# Redesigning a nanobody against an acyl carrier protein

The target is an acyl carrier protein from Planctomycetota.

Target sequence: MSEPLPDAEIEAKVVEAIADQLGIPKSDVTPTSEFNAICDSLDKAELMMEFEDLFEISITDDSATKLTTVSDAVRYIQRTMKES

Starting nanobody, numbered sequentially along the chain: QVQLVESGGGLVQTGGSLRLSCAASGRDFYDFIIGWFRQAPGKEREFVSSIDMSFGWTFYANSVKGRFTISRDNAKNTVYLQMNSLKAEDTAVYYCAANDGLFPSYEKPSDFDYWGQGTQVTVSS

The predicted pose of the binder on its target:
């Protein structure tokens, strides 16, 4: 079992993963950024799989559909890591 | 057992400033989202601003961006709303509200489970 990451590190890793996969600056990835505004559904699915690997968590398809913004994803990862 | 107490309301002239405070008590608020909502006579409550206590993210209604600033003091479990360049349209009862972070939400009043009793802000000229 890995130790929980600090909240700031969770946010930083999520922002970096999104920016790297989409080829956009980190400054364009904000808490209010909506996934369907910055990428297509295939990109979103790939991001969810990347988050699963990065944070060693599971993200079901049902949970993924509820993650509308970057802040939604960060908070979901935070909560899920605390529960595991 | 969560309690939210607003203060700092009052009468102010157009263009003036006020600072509202929301003192939170009863438990640890690290995972909470604390928000300000307002309700003018005959209108529905509307979102003003919120802050995520864990991540420090701030959110603003378009009508207040650039004029209002939300902040927190973790040592005092207190959230502030600095209101500058006040307009007559800002006249309302201002409510502090909290979402406990189990299902985070930043702007929808129905997603906030705890509410203060409100403080009146009146902007006149």
């Amino acid at each position: 079992m890995s130790e929980p990451l600090p909240d700031a590190e969770i946010e930083a890793k999520v922002v970096e993963a999104i920016a790297d996969q989409l080829g956009i600056p980190k400054s364009d990835v904000t808490p209010t950024s909506e996934f369907n505004a910055i990428c297509d559904s295939l990109d979103k699915a790939e991001l969810m799989m990347e988050f699963e690997d990065l944070f060693e968590i599971s993200i079901t398809d049902d949970s993924a559909t509820k993650l509308t913004t970057v802040s939604d994803a960060v908070r979901y990862i935070q909560r899920t890591m605390k529960e595991s | 057992q969560v309690q939210l107490v607003e203060s700092g309301g009052g009468l102010v002239q157009t263009g003036g400033s006020l600072r509202l405070s929301c003192a939170a008590s009863g438990r640890d608020f690290y995972d909470f989202i604390i928000g300000w909502f307002r309700q003018a006579p005959g209108k529905e409550r509307e979102f003003v601003s919120s802050i995520d206590m864990s991540f420090g993210w701030t959110f603003y209604a378009n009508s207040v961006k650039g004029r209002f600033t939300i902040s927190r003091d973790n040592a005092k479990n207190t959230v502030y709303l600095q209101m500058n360049s006040l307009k007559a349209e800002d006249t309302a009862v201002y409510y502090c509200a909290a979402n406990d972070g189990l299902f985070p939400s930043y702007e929808k009043p129905s997603d906030f489970d705890y509410w203060g009793q409100g403080t009146q802000v009146t902007v006149s000229s």

All structures and outcomes here are computed predictions, unverified by measurement.

## I33D/F103S

Problem: The binder's Ile33, in CDR1, grazes target Arg75, while its Phe103, in CDR3, has no stable contact. Does I33D/F103S gain or lose affinity?

Solution: It loses much predicted affinity, and no reliable pose emerges. Both changes remove hydrophobic side chains that may support the binding loops.

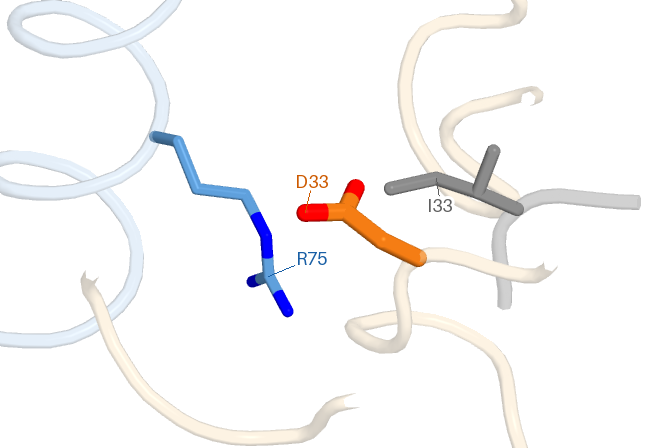
I33D beside target Arg75, with the old side chain gray, the new one orange and target residues blue. Throughout, dashed lines are the polar contacts of just the one model drawn; the text follows the consensus of the predictions, so the two can differ.

## F55Y/F59R

Problem: In CDR2, Phe55 rests against target Asp7, Glu11, Val74, Arg75 and Gln78, and Phe59 against target Thr32. Would F55Y/F59R hurt the binder's grip?

Solution: Yes, modelled binding weakens. Tyr55 hydrogen-bonds to the target's Asp7 backbone and Arg59 to its Ser71, but Tyr55 and Trp57 slip off target Arg75. The added polar groups may not repay the cost of shedding water.

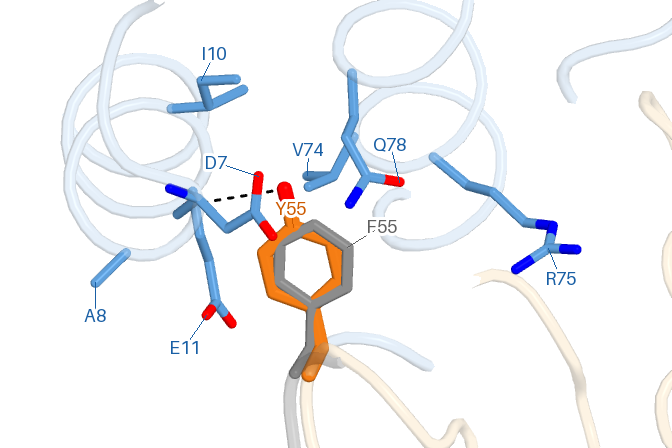
F55Y among target Asp7, Glu11, Val74, Arg75 and Gln78.

## L102D/F103E

Problem: In CDR3, Leu102 leans on target Arg79 and makes a backbone hydrogen bond to it; Phe103 lacks a steady partner. Weaker or stronger with L102D/F103E?

Solution: Much weaker in the prediction, with no dependable pose. Even near an arginine, acids apparently cannot replace this hydrophobic pair.

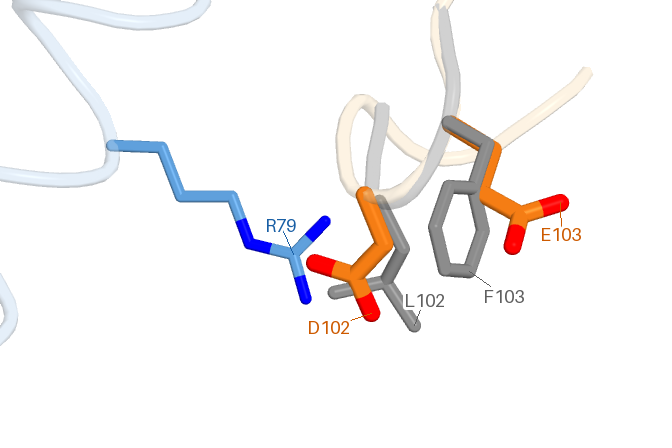
L102D/F103E overlaid on the earlier pose, near target Arg79.

## S54T/G101H

Problem: Ser54 in CDR2 skims target Asp7, Arg75 and Gln78, and Gly101 in CDR3 just reaches Arg75. Is S54T/G101H likely to gain or lose affinity?

Solution: It is predicted to gain, and becomes the working design. Thr54 meets target Asp7, perhaps helped by its extra methyl, and the His101 backbone bonds to target Arg75. Some contacts elsewhere lapse, but binder Ile33, Leu102 and Phe103 now engage target Arg75, Tyr76 and Lys66, respectively. Neither change can be credited alone.

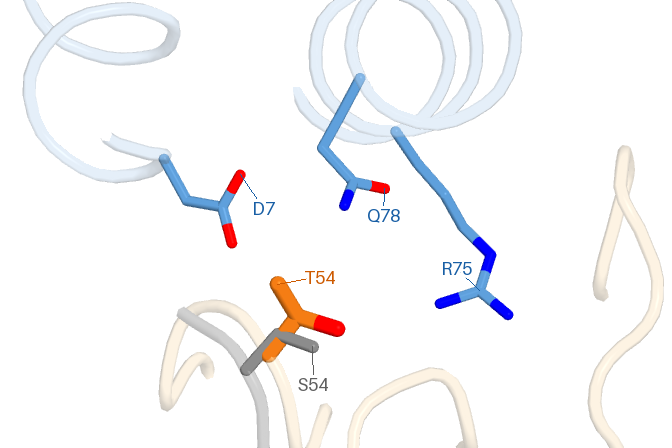
S54T near target Asp7, Arg75 and Gln78.

## T54N/W57F

Problem: Thr54 touches target Asp7. Trp57, also in CDR2, covers target Glu11, Pro31, Ser71 and Val74, hydrogen-bonding to Glu11. Would T54N/W57F hurt how the binder sticks?

Solution: Yes, it is predicted to hurt badly. Phe57 keeps the packing but lacks the indole NH for that bond, and Asn54 hardly reaches the target. Either loss could matter.

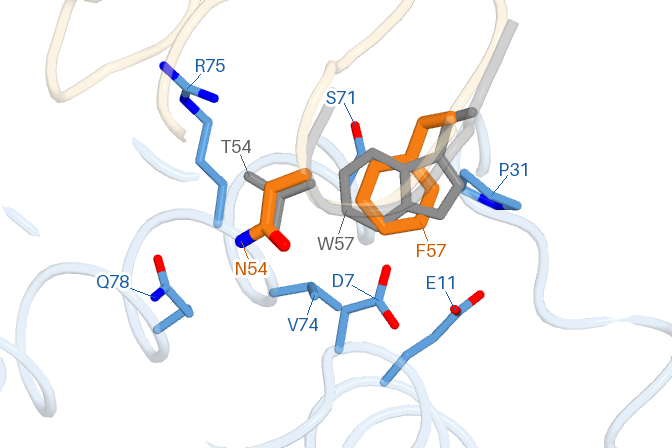
T54N/W57F with target Asp7, Glu11, Pro31, Ser71 and Val74.

## F55L/P104H

Problem: Phe55 lies across target Asp7, Glu11, Val74 and Gln78, while Pro104 in CDR3 abuts target Arg75. Does F55L/P104H favor or disfavor binding?

Solution: It strongly disfavors predicted binding, leaving no credible pose. Leucine may cover these helical residues less well than a flat ring, and histidine may crowd the arginine.

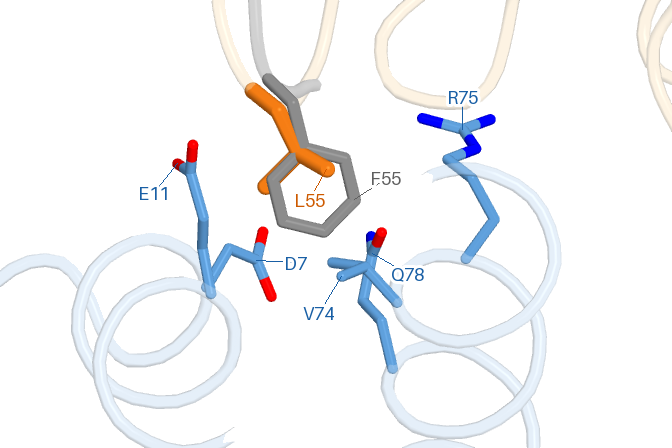
F55L amid target Asp7, Glu11, Val74 and Gln78.

## D31P/D100T

Problem: Asp31 in CDR1 forms a salt bridge with target Lys82 and a backbone bond to target Arg75. In CDR3, the Asp100 backbone bonds to target Arg79. Does D31P/D100T gain or lose affinity?

Solution: Computed affinity falls sharply. The binder docks differently, and neither new residue holds a contact. Both charges are gone, and proline may also distort CDR1.

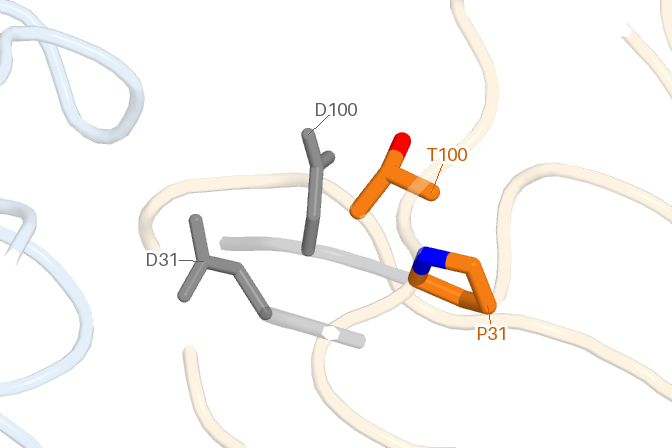
D31P/D100T, with the old binder superimposed on the new pose.

## F55I/L102V

Problem: Phe55 spans the target's Asp7, Glu11, Val74 and Gln78, and Leu102 its Tyr76 and Arg79. Would F55I/L102V loosen the grip?

Solution: Yes, greatly, according to the prediction, which finds no settled pose. Losing the ring at 55 again is a plausible cause, though valine's share cannot be separated.

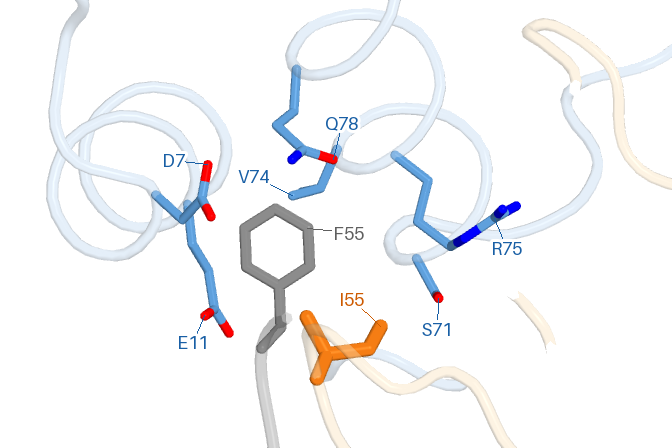
F55I facing target Asp7, Glu11, Val74 and Gln78.

## T54F/D100N

Problem: Thr54 sits against target Asp7, and Asp100 bonds through its backbone to target Arg79. Weaker or stronger with T54F/D100N?

Solution: Far weaker, as modelled, with no trustworthy pose. Phenylalanine may be too bulky here, and asparagine gives up a charge that could attract the target's arginines.

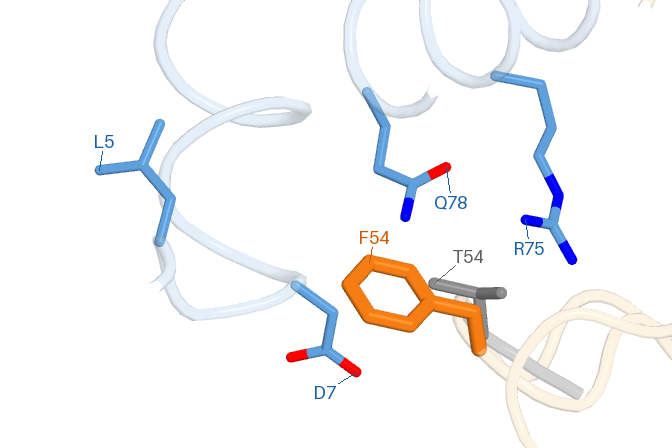
T54F near target Leu5, Asp7, Arg75 and Gln78.

## D52A/Y106N

Problem: Asp52 in CDR2 forms a salt bridge with target Arg75, and Tyr106 in CDR3 brushes target Ser71 and Arg75. Is D52A/Y106N likely to gain or lose affinity?

Solution: A large loss is expected, and no clear pose remains. Alanine cannot balance the arginine's charge, a likely cost, though the missing tyrosine ring may contribute.

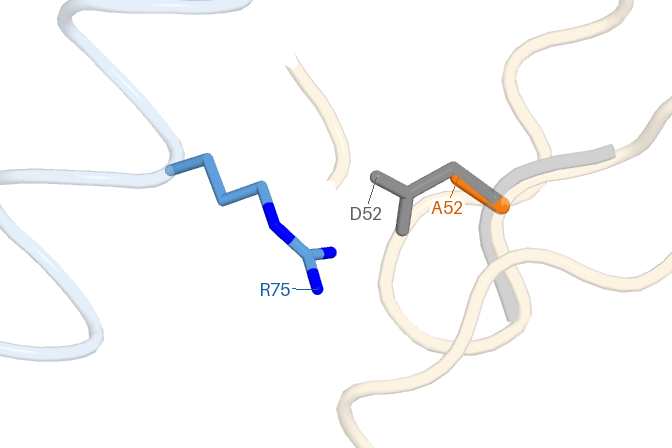
D52A placed on the earlier pose, beside target Arg75.

## D100T/F103W

Problem: Asp100 has its backbone bond to target Arg79, and Phe103 now nestles against target Lys66, Leu67 and Tyr76. Would D100T/F103W hurt binding?

Solution: Yes, the predicted harm is severe, with no reliable pose. Tryptophan may overfill that patch, and Asp100 may be needed to shape the loop.

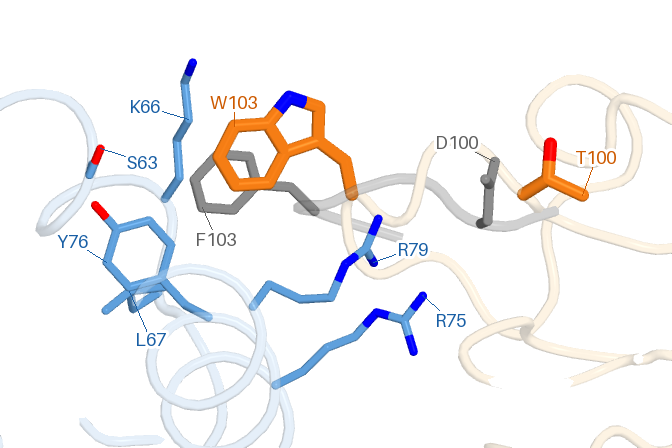
D100T/F103W on the earlier pose, with target Lys66, Leu67, Tyr76 and Arg79.

## I33F/Y106L

Problem: Ile33 presses on target Arg75, while Tyr106 lightly touches target Ser71 and Arg75. Does I33F/Y106L favor or disfavor binding?

Solution: It disfavors modelled binding. Phe33 still meets the arginine, but Leu106 has no lasting contact. These small differences do not clearly explain the decline.

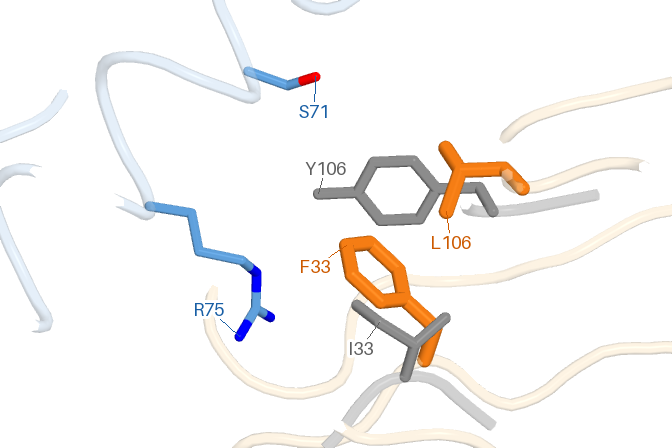
I33F/Y106L beside target Ser71 and Arg75.

## I33E/F103H

Problem: Ile33 contacts the target's Arg75, and Phe103 its Lys66, Leu67 and Tyr76. Does affinity rise or fall with I33E/F103H?

Solution: Predicted affinity falls steeply. Neither new residue holds on, and binder Asp31 and His101 lose their backbone bonds to target Arg75. Nonpolar packing may help keep those backbones in place.

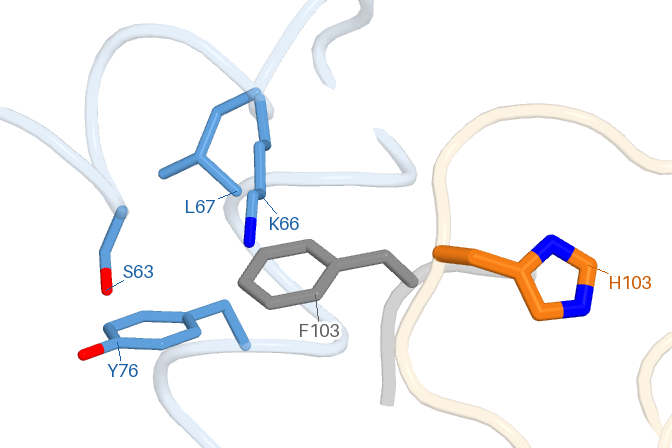
F103H near target Ser63, Lys66, Leu67 and Tyr76.

## I33N/F55R

Problem: Ile33 flanks target Arg75, and Phe55 covers target Asp7, Glu11, Val74 and Gln78. Would I33N/F55R hurt the grip?

Solution: Yes, computed binding is far weaker, without a convincing pose. Arginine could pair with the target's acids, but that apparently cannot make up for two lost hydrophobic side chains.

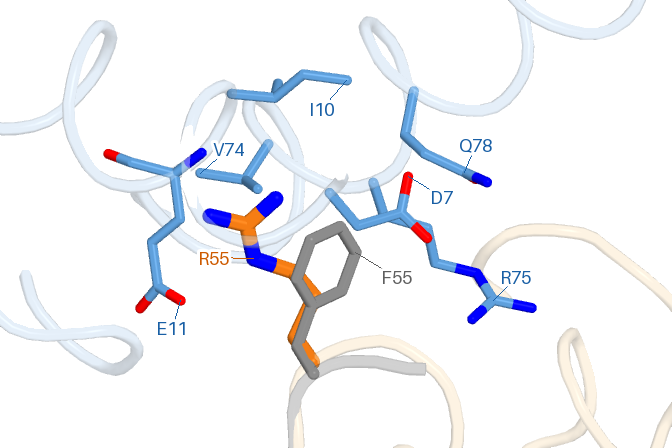
F55R on the earlier pose, among target Asp7, Glu11, Val74 and Gln78.

## D52Q/F59Q

Problem: Asp52 pairs with the charge of target Arg75, and Phe59 rests on target Thr32. Weaker or stronger with D52Q/F59Q?

Solution: Much weaker by prediction, with the pose unresolved. Neutralizing Asp52 again accompanies a collapse, suggesting that its salt bridge matters, although a ring is also lost each time.

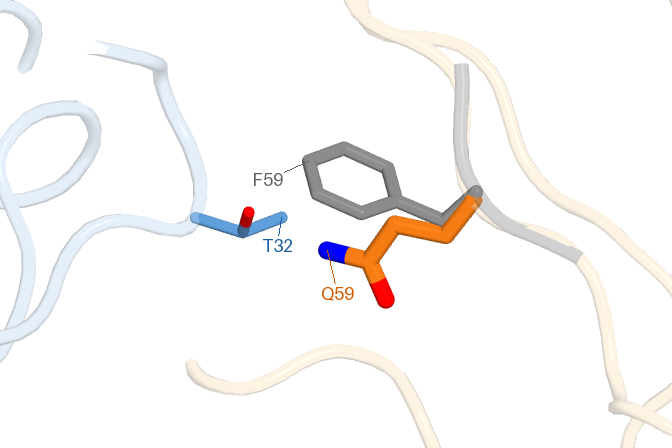
F59Q overlaid on the earlier pose, by target Thr32.

## D31I/W57K

Problem: Asp31 links to target Lys82 and Arg75, while Trp57 bonds to target Glu11 and covers the patch around Val74. Is D31I/W57K likely to gain or lose affinity?

Solution: It is expected to lose heavily, and no firm pose appears. Isoleucine cannot form the salt bridge, and flexible lysine is probably a poor substitute for a broad indole.

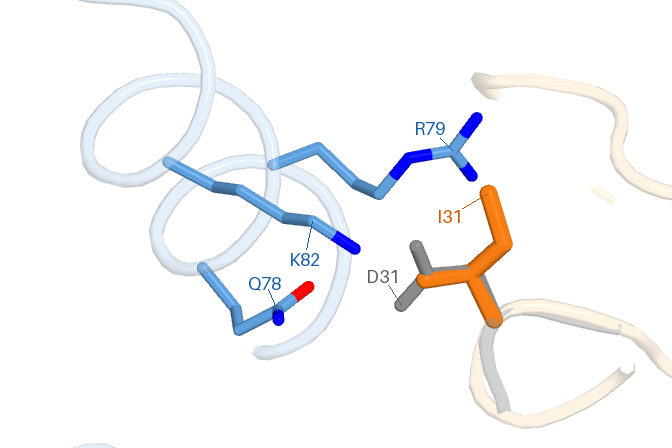
D31I on the earlier pose, near target Gln78, Arg79 and Lys82.

## D31Y/T54Q

Problem: Asp31 engages target Lys82 and Arg75, and Thr54 meets target Asp7. Would D31Y/T54Q hurt how the binder sticks?

Solution: Yes, the predicted damage is large. Tyr31 hydrogen-bonds to target Lys82, and Gln54 to target Asp7 and Gln78, yet binder Tyr30, Ile33 and Phe55 each lose packing. The new bonds seemingly cannot offset those losses and the missing salt bridge.

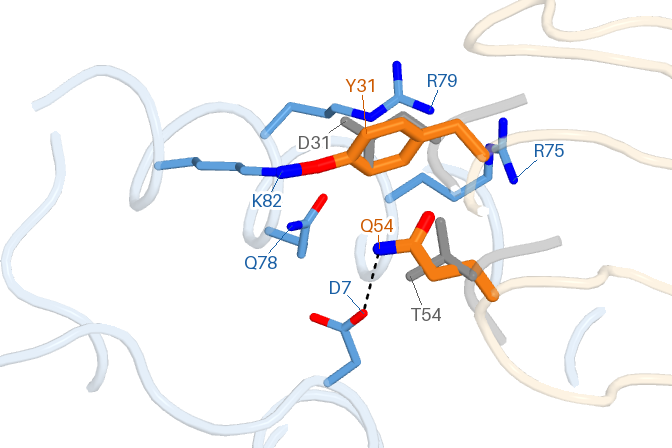
D31Y/T54Q with target Asp7, Gln78, Arg79 and Lys82.

## N99T/P104A

Problem: In CDR3, Asn99 has no regular target contact, and Pro104 lies against target Arg75. Does N99T/P104A favor or disfavor binding?

Solution: It favors predicted binding, and both changes join the working design. The Ala104 and Leu102 backbones now bond to target Arg75, while binder Asp31 gives up that bond. Removing proline may let the loop settle around the arginine; Thr99 stays off the target but could help indirectly.

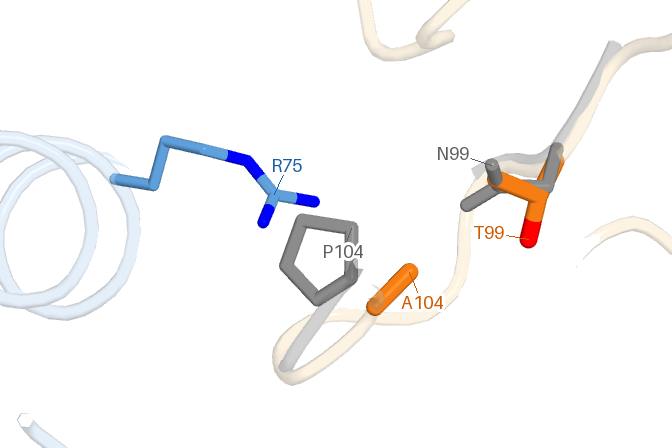
N99T/P104A with target Arg75.

## H101D/L102V

Problem: His101 and Leu102 both make backbone bonds to target Arg75, and Leu102 also touches target Tyr76 and Arg79. Does H101D/L102V gain or lose affinity?

Solution: It gains predicted affinity and is carried forward. Val102 keeps leucine's contacts and adds packing against target Arg75, while binder Asp31 settles against target Arg79. Asp101 only grazes the target, though its charge may suit this basic surface. Valine's acceptance here points to F55I as the likelier trouble in F55I/L102V.

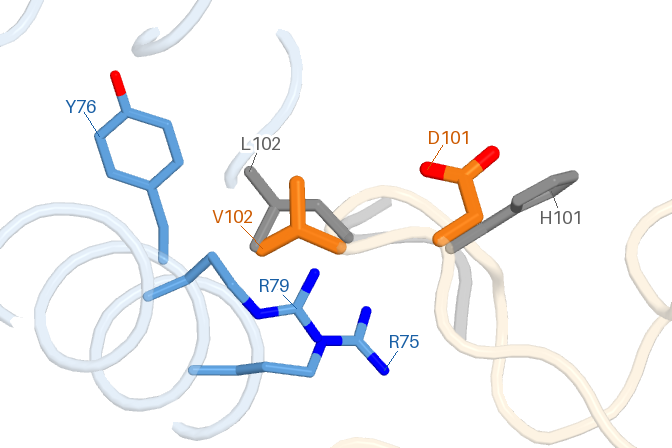
H101D/L102V beside target Arg75, Tyr76 and Arg79.

## What this target wants from a binder

The best design carries S54T/N99T/G101D/L102V/P104A. It has a confidently modelled interface and is predicted to bind far better than the start.

Final sequence: QVQLVESGGGLVQTGGSLRLSCAASGRDFYDFIIGWFRQAPGKEREFVSSIDMTFGWTFYANSVKGRFTISRDNAKNTVYLQMNSLKAEDTAVYYCAATDDVFASYEKPSDFDYWGQGTQVTVSS

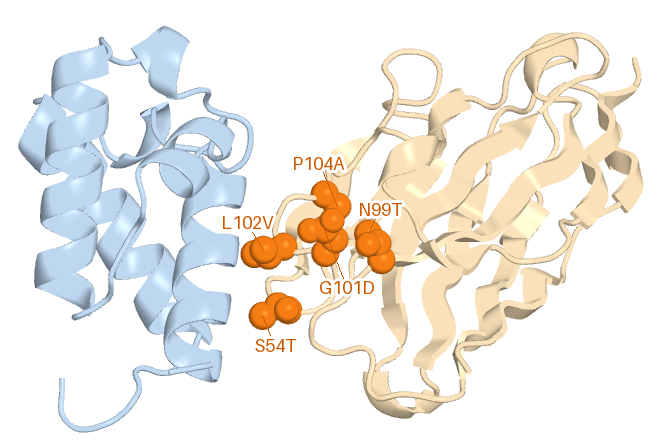
The final complex, with the target pale blue, the binder pale orange and the changed side chains as orange spheres.

The predictions favor a binder that embraces the target's basic helix. Its Arg75 takes backbone bonds from binder Val102 and Ala104, plus a hydrogen bond from Tyr106. Its Arg79 bonds to the backbones of binder Asp31 and Asp100, and its Lys82 pairs with the Asp31 side chain. Compact nonpolar residues appear to suit binder positions 102 and 104, and aspartate suits 31 and 100.

Around this core, the predictions favor aromatic rings: Phe55 over the target's Asp7, Val74 and Gln78, Trp57 bonded to its Glu11, Phe59 on its Thr32, and Phe103 against its Ser63, Lys66, Leu67 and Tyr76. Binder Tyr30 and the small Thr54 also hold target Asp7.

They disfavor replacing those rings, going larger than threonine at 54, making 33 polar, or neutralizing Asp31, Asp52 or Asp100, even though 33 and 52 are not among the final contacts. Because the changes come in pairs, each preference is an inference, but the predictions repeatedly favor preserving packing and charge pairing over adding side-chain hydrogen bonds at their expense.